# Editing a minibinder against a Pedobacter hemerythrin-like protein

The target is a hemerythrin-like domain-containing protein from Pedobacter.

Target sequence: MTTTIEDNALHTELQELYLITKQWSADLKFISDETDILKKLTHQPLEPEIKEKHAVLFNTLEQQHSKLKLQVVHLLKKLAPLTYEPIKEIKLSLIEEHQLLKREMEEIMLAFHATKNKLLTHIPGK

Starting binder sequence: PSRREEAIADAEDALAIAERNPSPRVQERAARVVQKSVGQVFDNPEARREAREILRRVEERMQ

Co-folded model of the target and the binder:
Amino acid sequence: MTTTIEDNALHTELQELYLITKQWSADLKFISDETDILKKLTHQPLEPEIKEKHAVLFNTLEQQHSKLKLQVVHLLKKLAPLTYEPIKEIKLSLIEEHQLLKREMEEIMLAFHATKNKLLTHIPGK
Amino acid sequence: PSRREEAIADAEDALAIAERNPSPRVQERAARVVQKSVGQVFDNPEARREAREILRRVEERMQ
Repeated sequence: MTTTIEDNALHTELQELYLITKQWSADLKFISDETDILKKLTHQPLEPEIKEKHAVLFNTLEQQHSKLKLQVVHLLKKLAPLTYEPIKEIKLSLIEEHQLLKREMEEIMLAFHATKNKLLTHIPGK
Repeated sequence: PSRREEAIADAEDALAIAERNPSPRVQERAARVVQKSVGQVFDNPEARREAREILRRVEERMQ
């Protein structure tokens, strides 16, 4: 057995973590673009109570997005060199950071879809 | 950089990793990254043609 075989396995794990984190970056860009569209829809004639409720929901989504974007960018910077540089091990703290972000990404996706669905019930043809 | 330029850069980054590692896990994940990154720039006919060309190149590399 050679260290090259072990290095390939470690790189495979790190490459997958990196690519998953890239997926999250794309998901956040999608949420940002969709939220901008949804905000424009609130400029239609809607009851003031409905407008205010959705303004609060959009603010919450945008705060979650800003936090996660920074965390995703930071994790991408940590992971990028590990996908090709010689490595000895994968740090547990890196795995824990990735798992935490996974849960937070799942939460923002659910929150985004819930917000979108609520708004669309008030807008004809959407 | 424009959203389209970012999508192309992300797709190329994923493809570079996939070219270096034949693992089915890495191949599948890279394809997912390309699909998500490129699919989010479909806002006009020219962008859609570019996205299809990128996806075609991905499929060729993964065969």

Nothing here rests on measurement; all structures and outcomes are predicted.

1. Against the starting design, S23D is predicted to tie on binding. In the binder's loop between helices 1 and 2, S23 only grazes target T12, whereas aspartate rests against it. Nearby, binder R25 loses its salt bridge to target E16, so a small gain and a small loss may cancel. The starting sequence remains the working design.

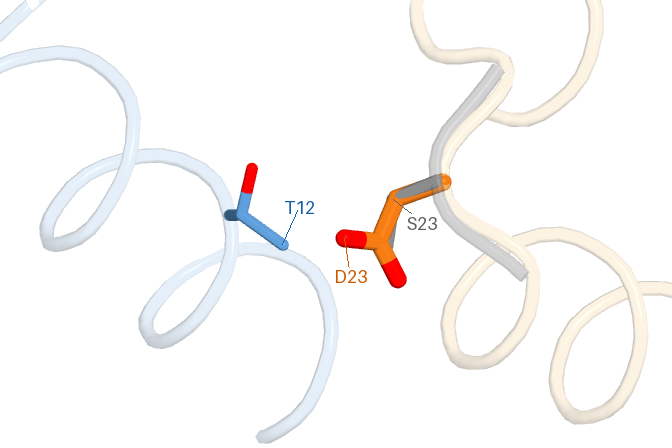
S23D beside target T12, with the old side chain in gray, the new one in orange and the target in blue. These views use one predicted model apiece and draw its polar contacts as dashes; the text counts only contacts that most of the models share.

2. The predicted interaction between the target and the V26A mutant suffers greatly. V26, on binder helix 2, makes only light contact with target T12, Q15 and L19, yet with alanine there the binder cannot be placed reliably on the target. Such slight contacts hardly explain so large a loss. Valine's branched side chain may fill space at the interface or brace the binder's own helices. The working design keeps V26.

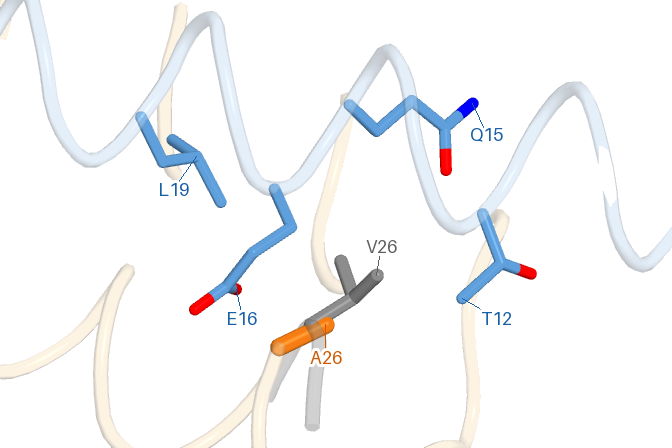
V26A with target T12, Q15, E16 and L19.

3. Swap in R29I, R32Y and K36M, all on helix 2, and the binder is predicted to end up much weaker. Isoleucine at 29 still lies against target L19 and I20 but gives up arginine's salt bridge to E16 and hydrogen bond to Q23. Tyrosine at 32 stays against target Q23 and adds a hydrogen bond to D27. Methionine at 36 meets target A26, replacing lysine's contact with Q23 and salt bridge to D27. Binder R25 also loses its bridge to target E13, and binder V33 parts from target L19. Stripping positive charge from a helix that faces acidic residues is a plausible cause, though no single edit can be blamed. None is kept.

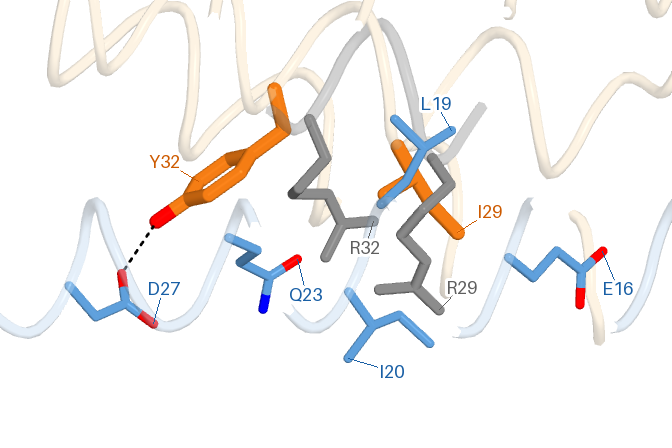
R29I and R32Y with target E16, L19, I20, Q23 and D27.

4. When N21T, R25Y and A30V are modeled together, the complex is strongly destabilized. In the working design, loop residue N21 hydrogen-bonds to target T12 and Q15. On binder helix 2, R25 pairs with target E13 and E16, and A30 brushes target L19. The mutant has no dependable bound arrangement, so its new contacts cannot be read. Lost polar pairing or crowding by the larger valine could each contribute, and the edits are dropped.

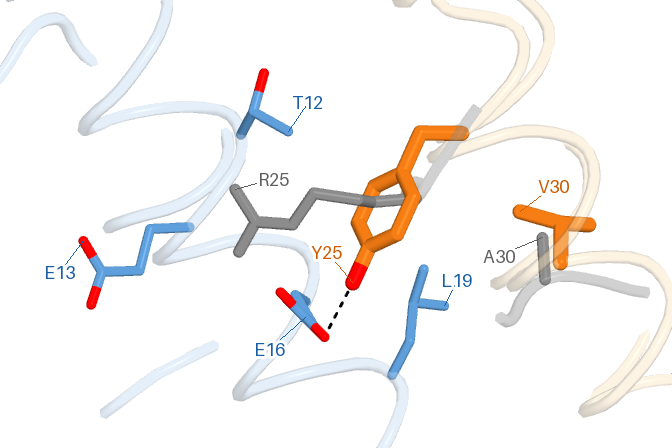
R25Y and A30V with target T12, E13, E16 and L19.

5. In this model, R25L appears to leave the binder worse at binding the target. Arginine forms salt bridges with target E13 and E16 and lies along E16, while the shorter, uncharged leucine just reaches E16. Since this edit stands alone, it suggests that the acidic patch prefers a positive partner to a hydrophobic one. R25 stays.

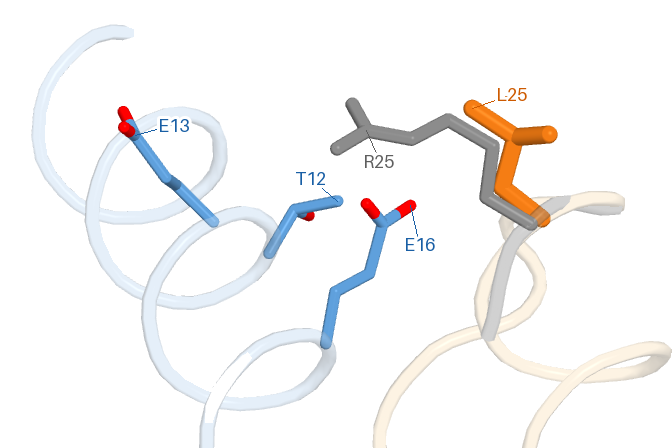
R25L with target T12, E13 and E16.

6. Predicted affinity after R3D, N21Y and S37F stands far below that of the working design. On binder helix 1, the charge reversal at 3 trades a salt bridge with target D33 for one with target K29, while binder E6 and D10 lose their own bridges to K29. Tyrosine at 21 gives up the hydrogen bonds to target T12 and Q15, instead leaning on H11 and Q15 and bonding to the backbone of T83. Phenylalanine at 37, on helix 2, covers target K22 and A26, where serine only skimmed A26. Binder R20, R25 and V26 gain contacts too. The added contact apparently cannot repay the disturbed polar pairings, although the edits' effects are not separable. All three are discarded.

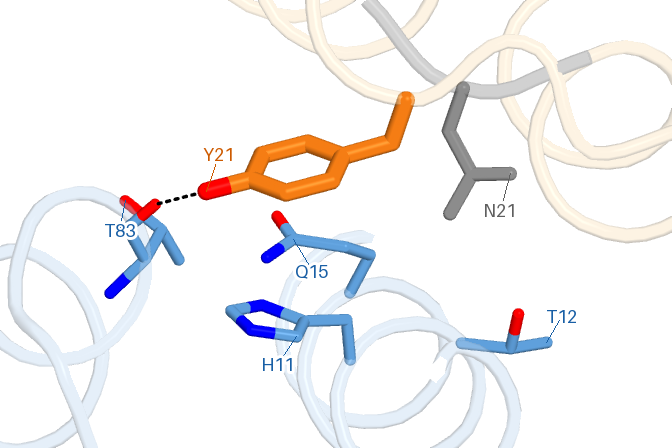
N21Y with target H11, T12, Q15 and T83.

7. Against the working design, Q40V likely ties on predicted binding. Glutamine, late in binder helix 2, lies against target F30, and valine settles against target K29 instead. The exchange suggests that the F30 contact is replaceable. The working design is unchanged.

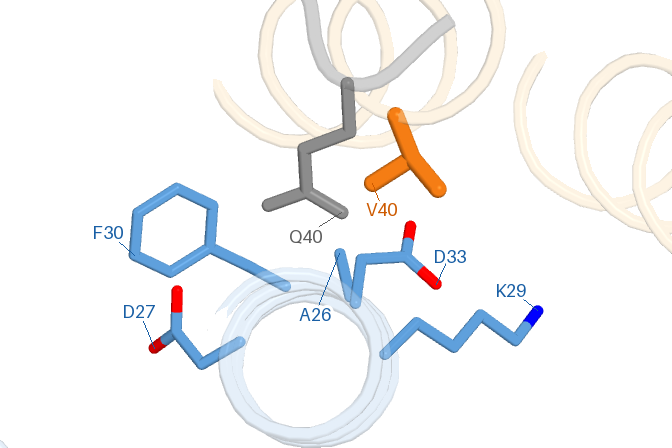
Q40V with target A26, D27, K29, F30 and D33.

8. The modeled interaction between the target and the Q40R mutant is essentially unaffected. Arginine preserves the contact with target F30 and adds a salt bridge to target D27. That acid already pairs with binder K36, and charged groups must shed water to meet, which may explain why another bridge brings no clear benefit. Q40 is retained.

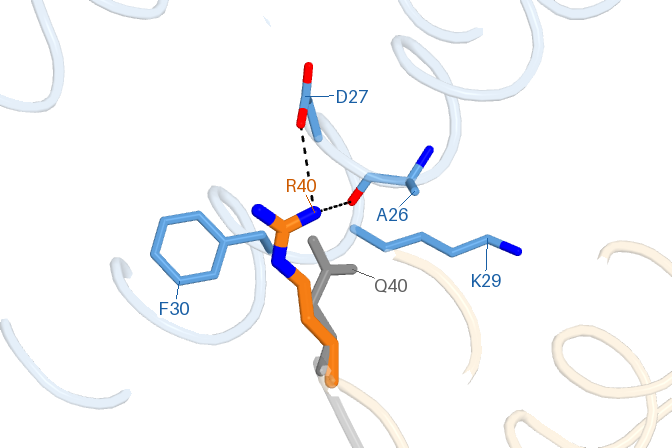
Q40R with target A26, D27, K29 and F30.

9. Swap in D13A, N21G and Q40R, and the result is expected to be a far weaker binder. D13, on binder helix 1, hydrogen-bonds to target Y18 and forms a salt bridge with target K22; alanine scarcely reaches either. Glycine at 21 loses the hydrogen bonds to target T12 and Q15 and may loosen the loop. Binder V26 gains contact with target Q15, and arginine at 40 behaves as before. Because Q40R alone is neutral, the loss probably comes from D13A, N21G or both. The mutant is set aside.

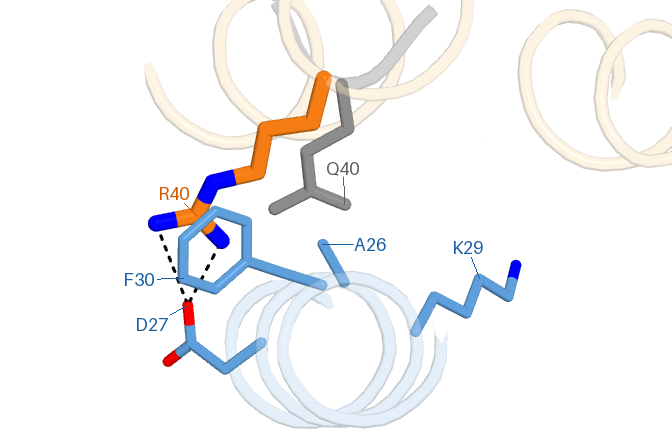
Q40R with target A26, D27, K29 and F30.

10. When R29H is modeled, the complex with the target is stabilized. Histidine gives up arginine's salt bridge to target E16 but nestles against E16, L19 and I20, and it hydrogen-bonds to target Q23, now with a backbone bond as well. Binder K36 also fits more closely against target D27. A compact, mostly neutral ring may suit this partly hydrophobic patch better than a long, charged chain. R29H enters the working design.

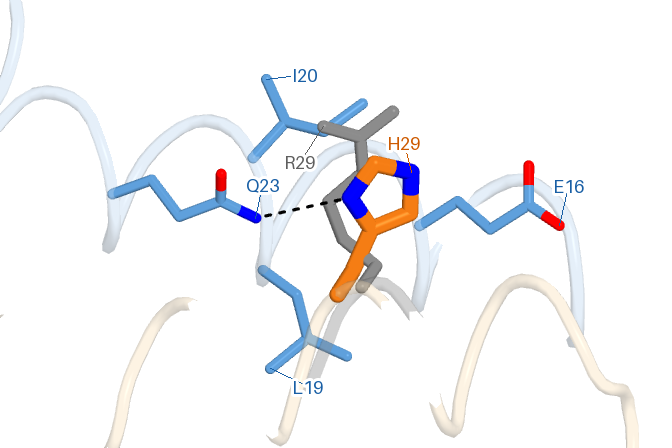
R29H with target E16, L19, I20 and Q23.

11. In this model, S23D appears to leave the new working design no better or worse at binding. Serine lightly touches target T12 and E16, aspartate again sits more firmly on T12, and binder H29 gains a hydrogen bond to target E16. As in the first mutant, closer contact with T12 is not enough, and the edit is not adopted here.

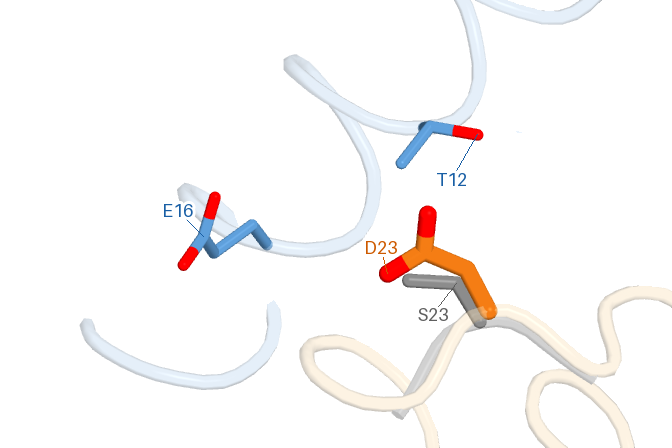
S23D with target T12 and E16.

12. Computed affinity after S23D, Q27L and F42S stands above that of the working design. Aspartate at 23 rests on target T12, though near the like charge of target E16. Neither binder position 27, on helix 2, nor 42, in the following loop, holds a lasting contact with the target before or after. Elsewhere, binder R3, D10 and N21 draw against target K29, K22 and Q15, respectively, while binder K36 and Q40 lose close packing with target D27 and F30. The contacts do not readily explain the gain. Since S23D alone ties, the other edits may adjust the binder's shape or stability, but none can be credited individually. All three join R29H in the working design.

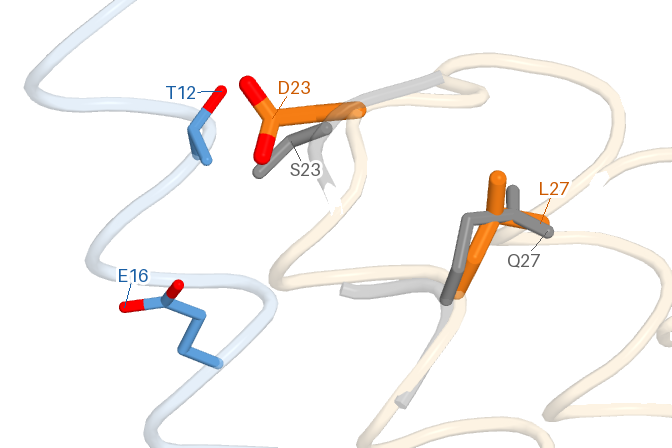
S23D and Q27L with target T12 and E16.

13. Against the working design, D13E is expected to tie on binding. The longer glutamate reproduces aspartate's hydrogen bond and packing with target Y18 and its salt bridge with target K22, although binder V33 loses contact with K22. The site seems to accept a carboxylate at either length. D13 stays.

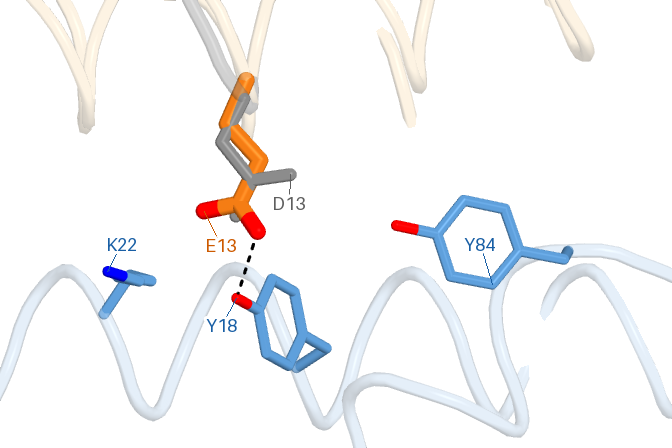
D13E with target Y18, K22 and Y84.

14. The predicted interaction between the target and the H29A mutant is about the same. Alanine keeps the contact with target L19 and makes a backbone hydrogen bond to target Q23, but it lacks histidine's reach to E16 and I20 and its side-chain bond to Q23. Binder D23 is also no longer close to target E16, which may offset those losses. The tie suggests that R29H could owe as much to removing arginine as to adding a ring. The working design keeps H29.

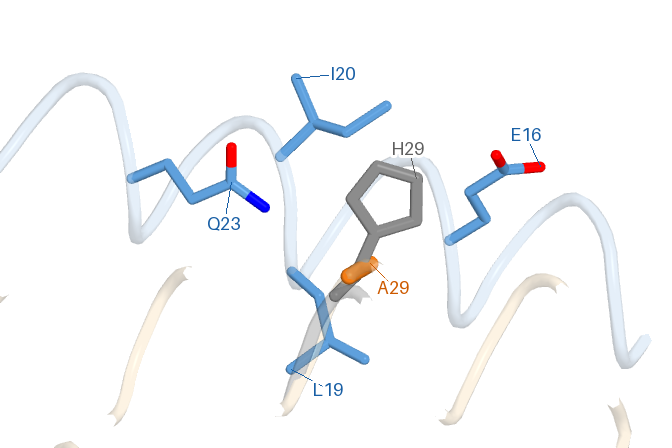
H29A with target E16, L19, I20 and Q23.

15. Swap in R20W and the mutant is predicted to bind much like the working design. R20, at the end of binder helix 1, hydrogen-bonds to the backbone of target T83 and lies against target Y84; tryptophan finds no lasting partner. Binder N21 also eases away from target Q15. In return, binder D13 and V26 close on target K22 and T12, and the like charges of binder D23 and target E16 separate. Arginine's contacts thus appear minor or readily compensated. The edit is not kept.

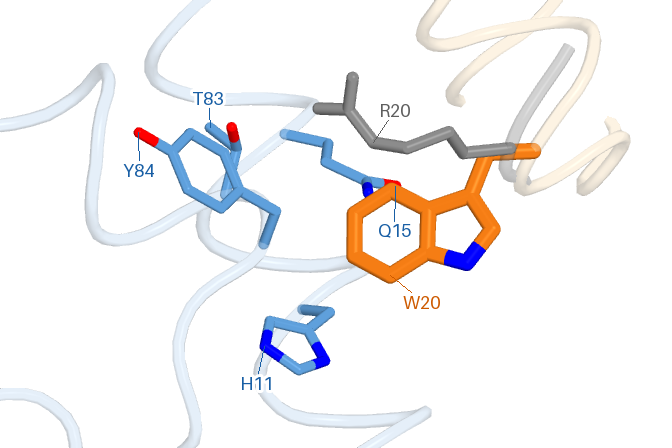
R20W with target H11, Q15, T83 and Y84.

16. When D13E, D23S and H29A are modeled together, the stability of the complex is little changed. Glutamate at 13 holds target Y18 and K22, serine at 23 only grazes target T12 but removes the like charge beside E16, and alanine at 29 contacts target L19 and Q23. Binder R25 regains its bridge to target E13 and binder V26 meets target T12, while binder R20 leaves target T83 and Y84 and binder N21 loosens against target Q15. The tie suggests that D23 is not essential to the gain in mutant 12. The working design stands.

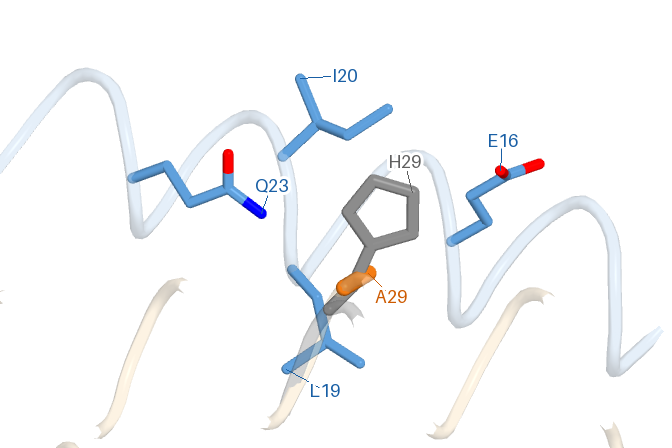
H29A with target E16, L19, I20 and Q23.

17. In this model, A16E appears to make the binder neither better nor worse at binding. Alanine, on binder helix 1, has no persistent contact with the target, and glutamate only brushes target Y84. The position probably lies too near the rim of the interface for this edit to matter, and A16 remains.

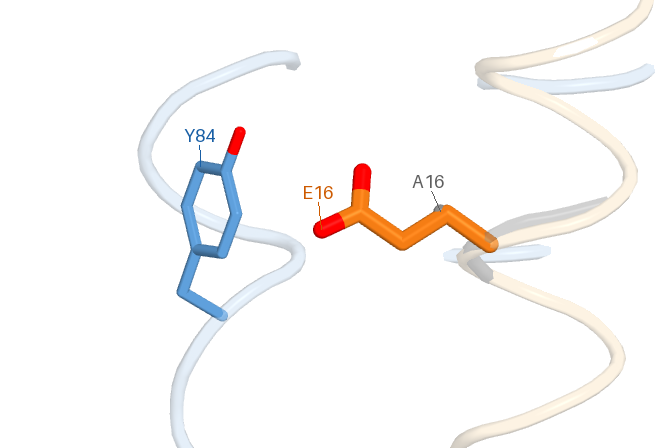
A16E with target Y84.

The best design overall is mutant 12, which carries S23D, Q27L, R29H and F42S. It is predicted to bind far better than the starting design, and its interface is modeled with confidence.

Final sequence: PSRREEAIADAEDALAIAERNPDPRVLEHAARVVQKSVGQVSDNPEARREAREILRRVEERMQ

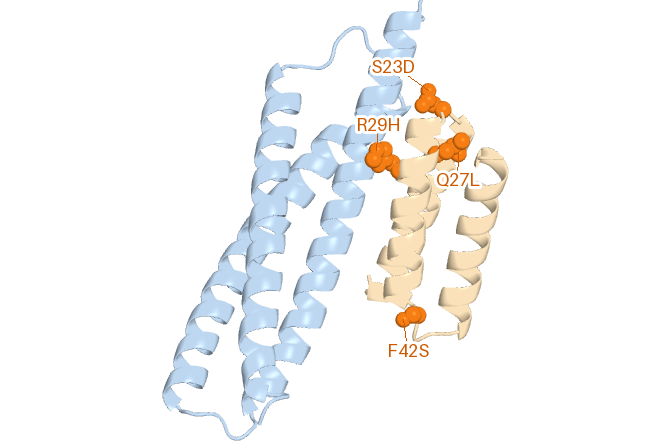
The final complex, with the target in pale blue, the binder in pale orange and side chains that differ from the start as orange spheres.

The predictions favor a binder that matches the charges along the target's helix while covering the hydrophobic patch around target L19. On binder helix 1, R3 pairs with target D33, E6 with target K29 and D10 with target K22, and I17 lies across target Q15, Y18 and L19. Binder position 13 takes either acid to engage target Y18 and K22. In the binder's loop, N21 hydrogen-bonds to target T12 and Q15; every mutant that replaces it fares far worse, though always alongside other edits.

On binder helix 2, single edits favor arginine over leucine at 25, facing target E16, and valine over alanine at 26. Position 29 favors histidine over arginine against target L19 and Q23, with alanine doing about as well as histidine. Binder R32, V33 and K36 complete this face, with K36 supplying a positive partner for target D27. Binder L27 and S42 are favored as part of a group, despite making no lasting contact with the target, while positions 16, 20, 23 and 40 tolerate the edits tried without clear gain on their own. The predictions argue against shrinking binder V26, making R25 hydrophobic, stripping several positive charges from helix 2 at once, or trading established polar pairings for bulk.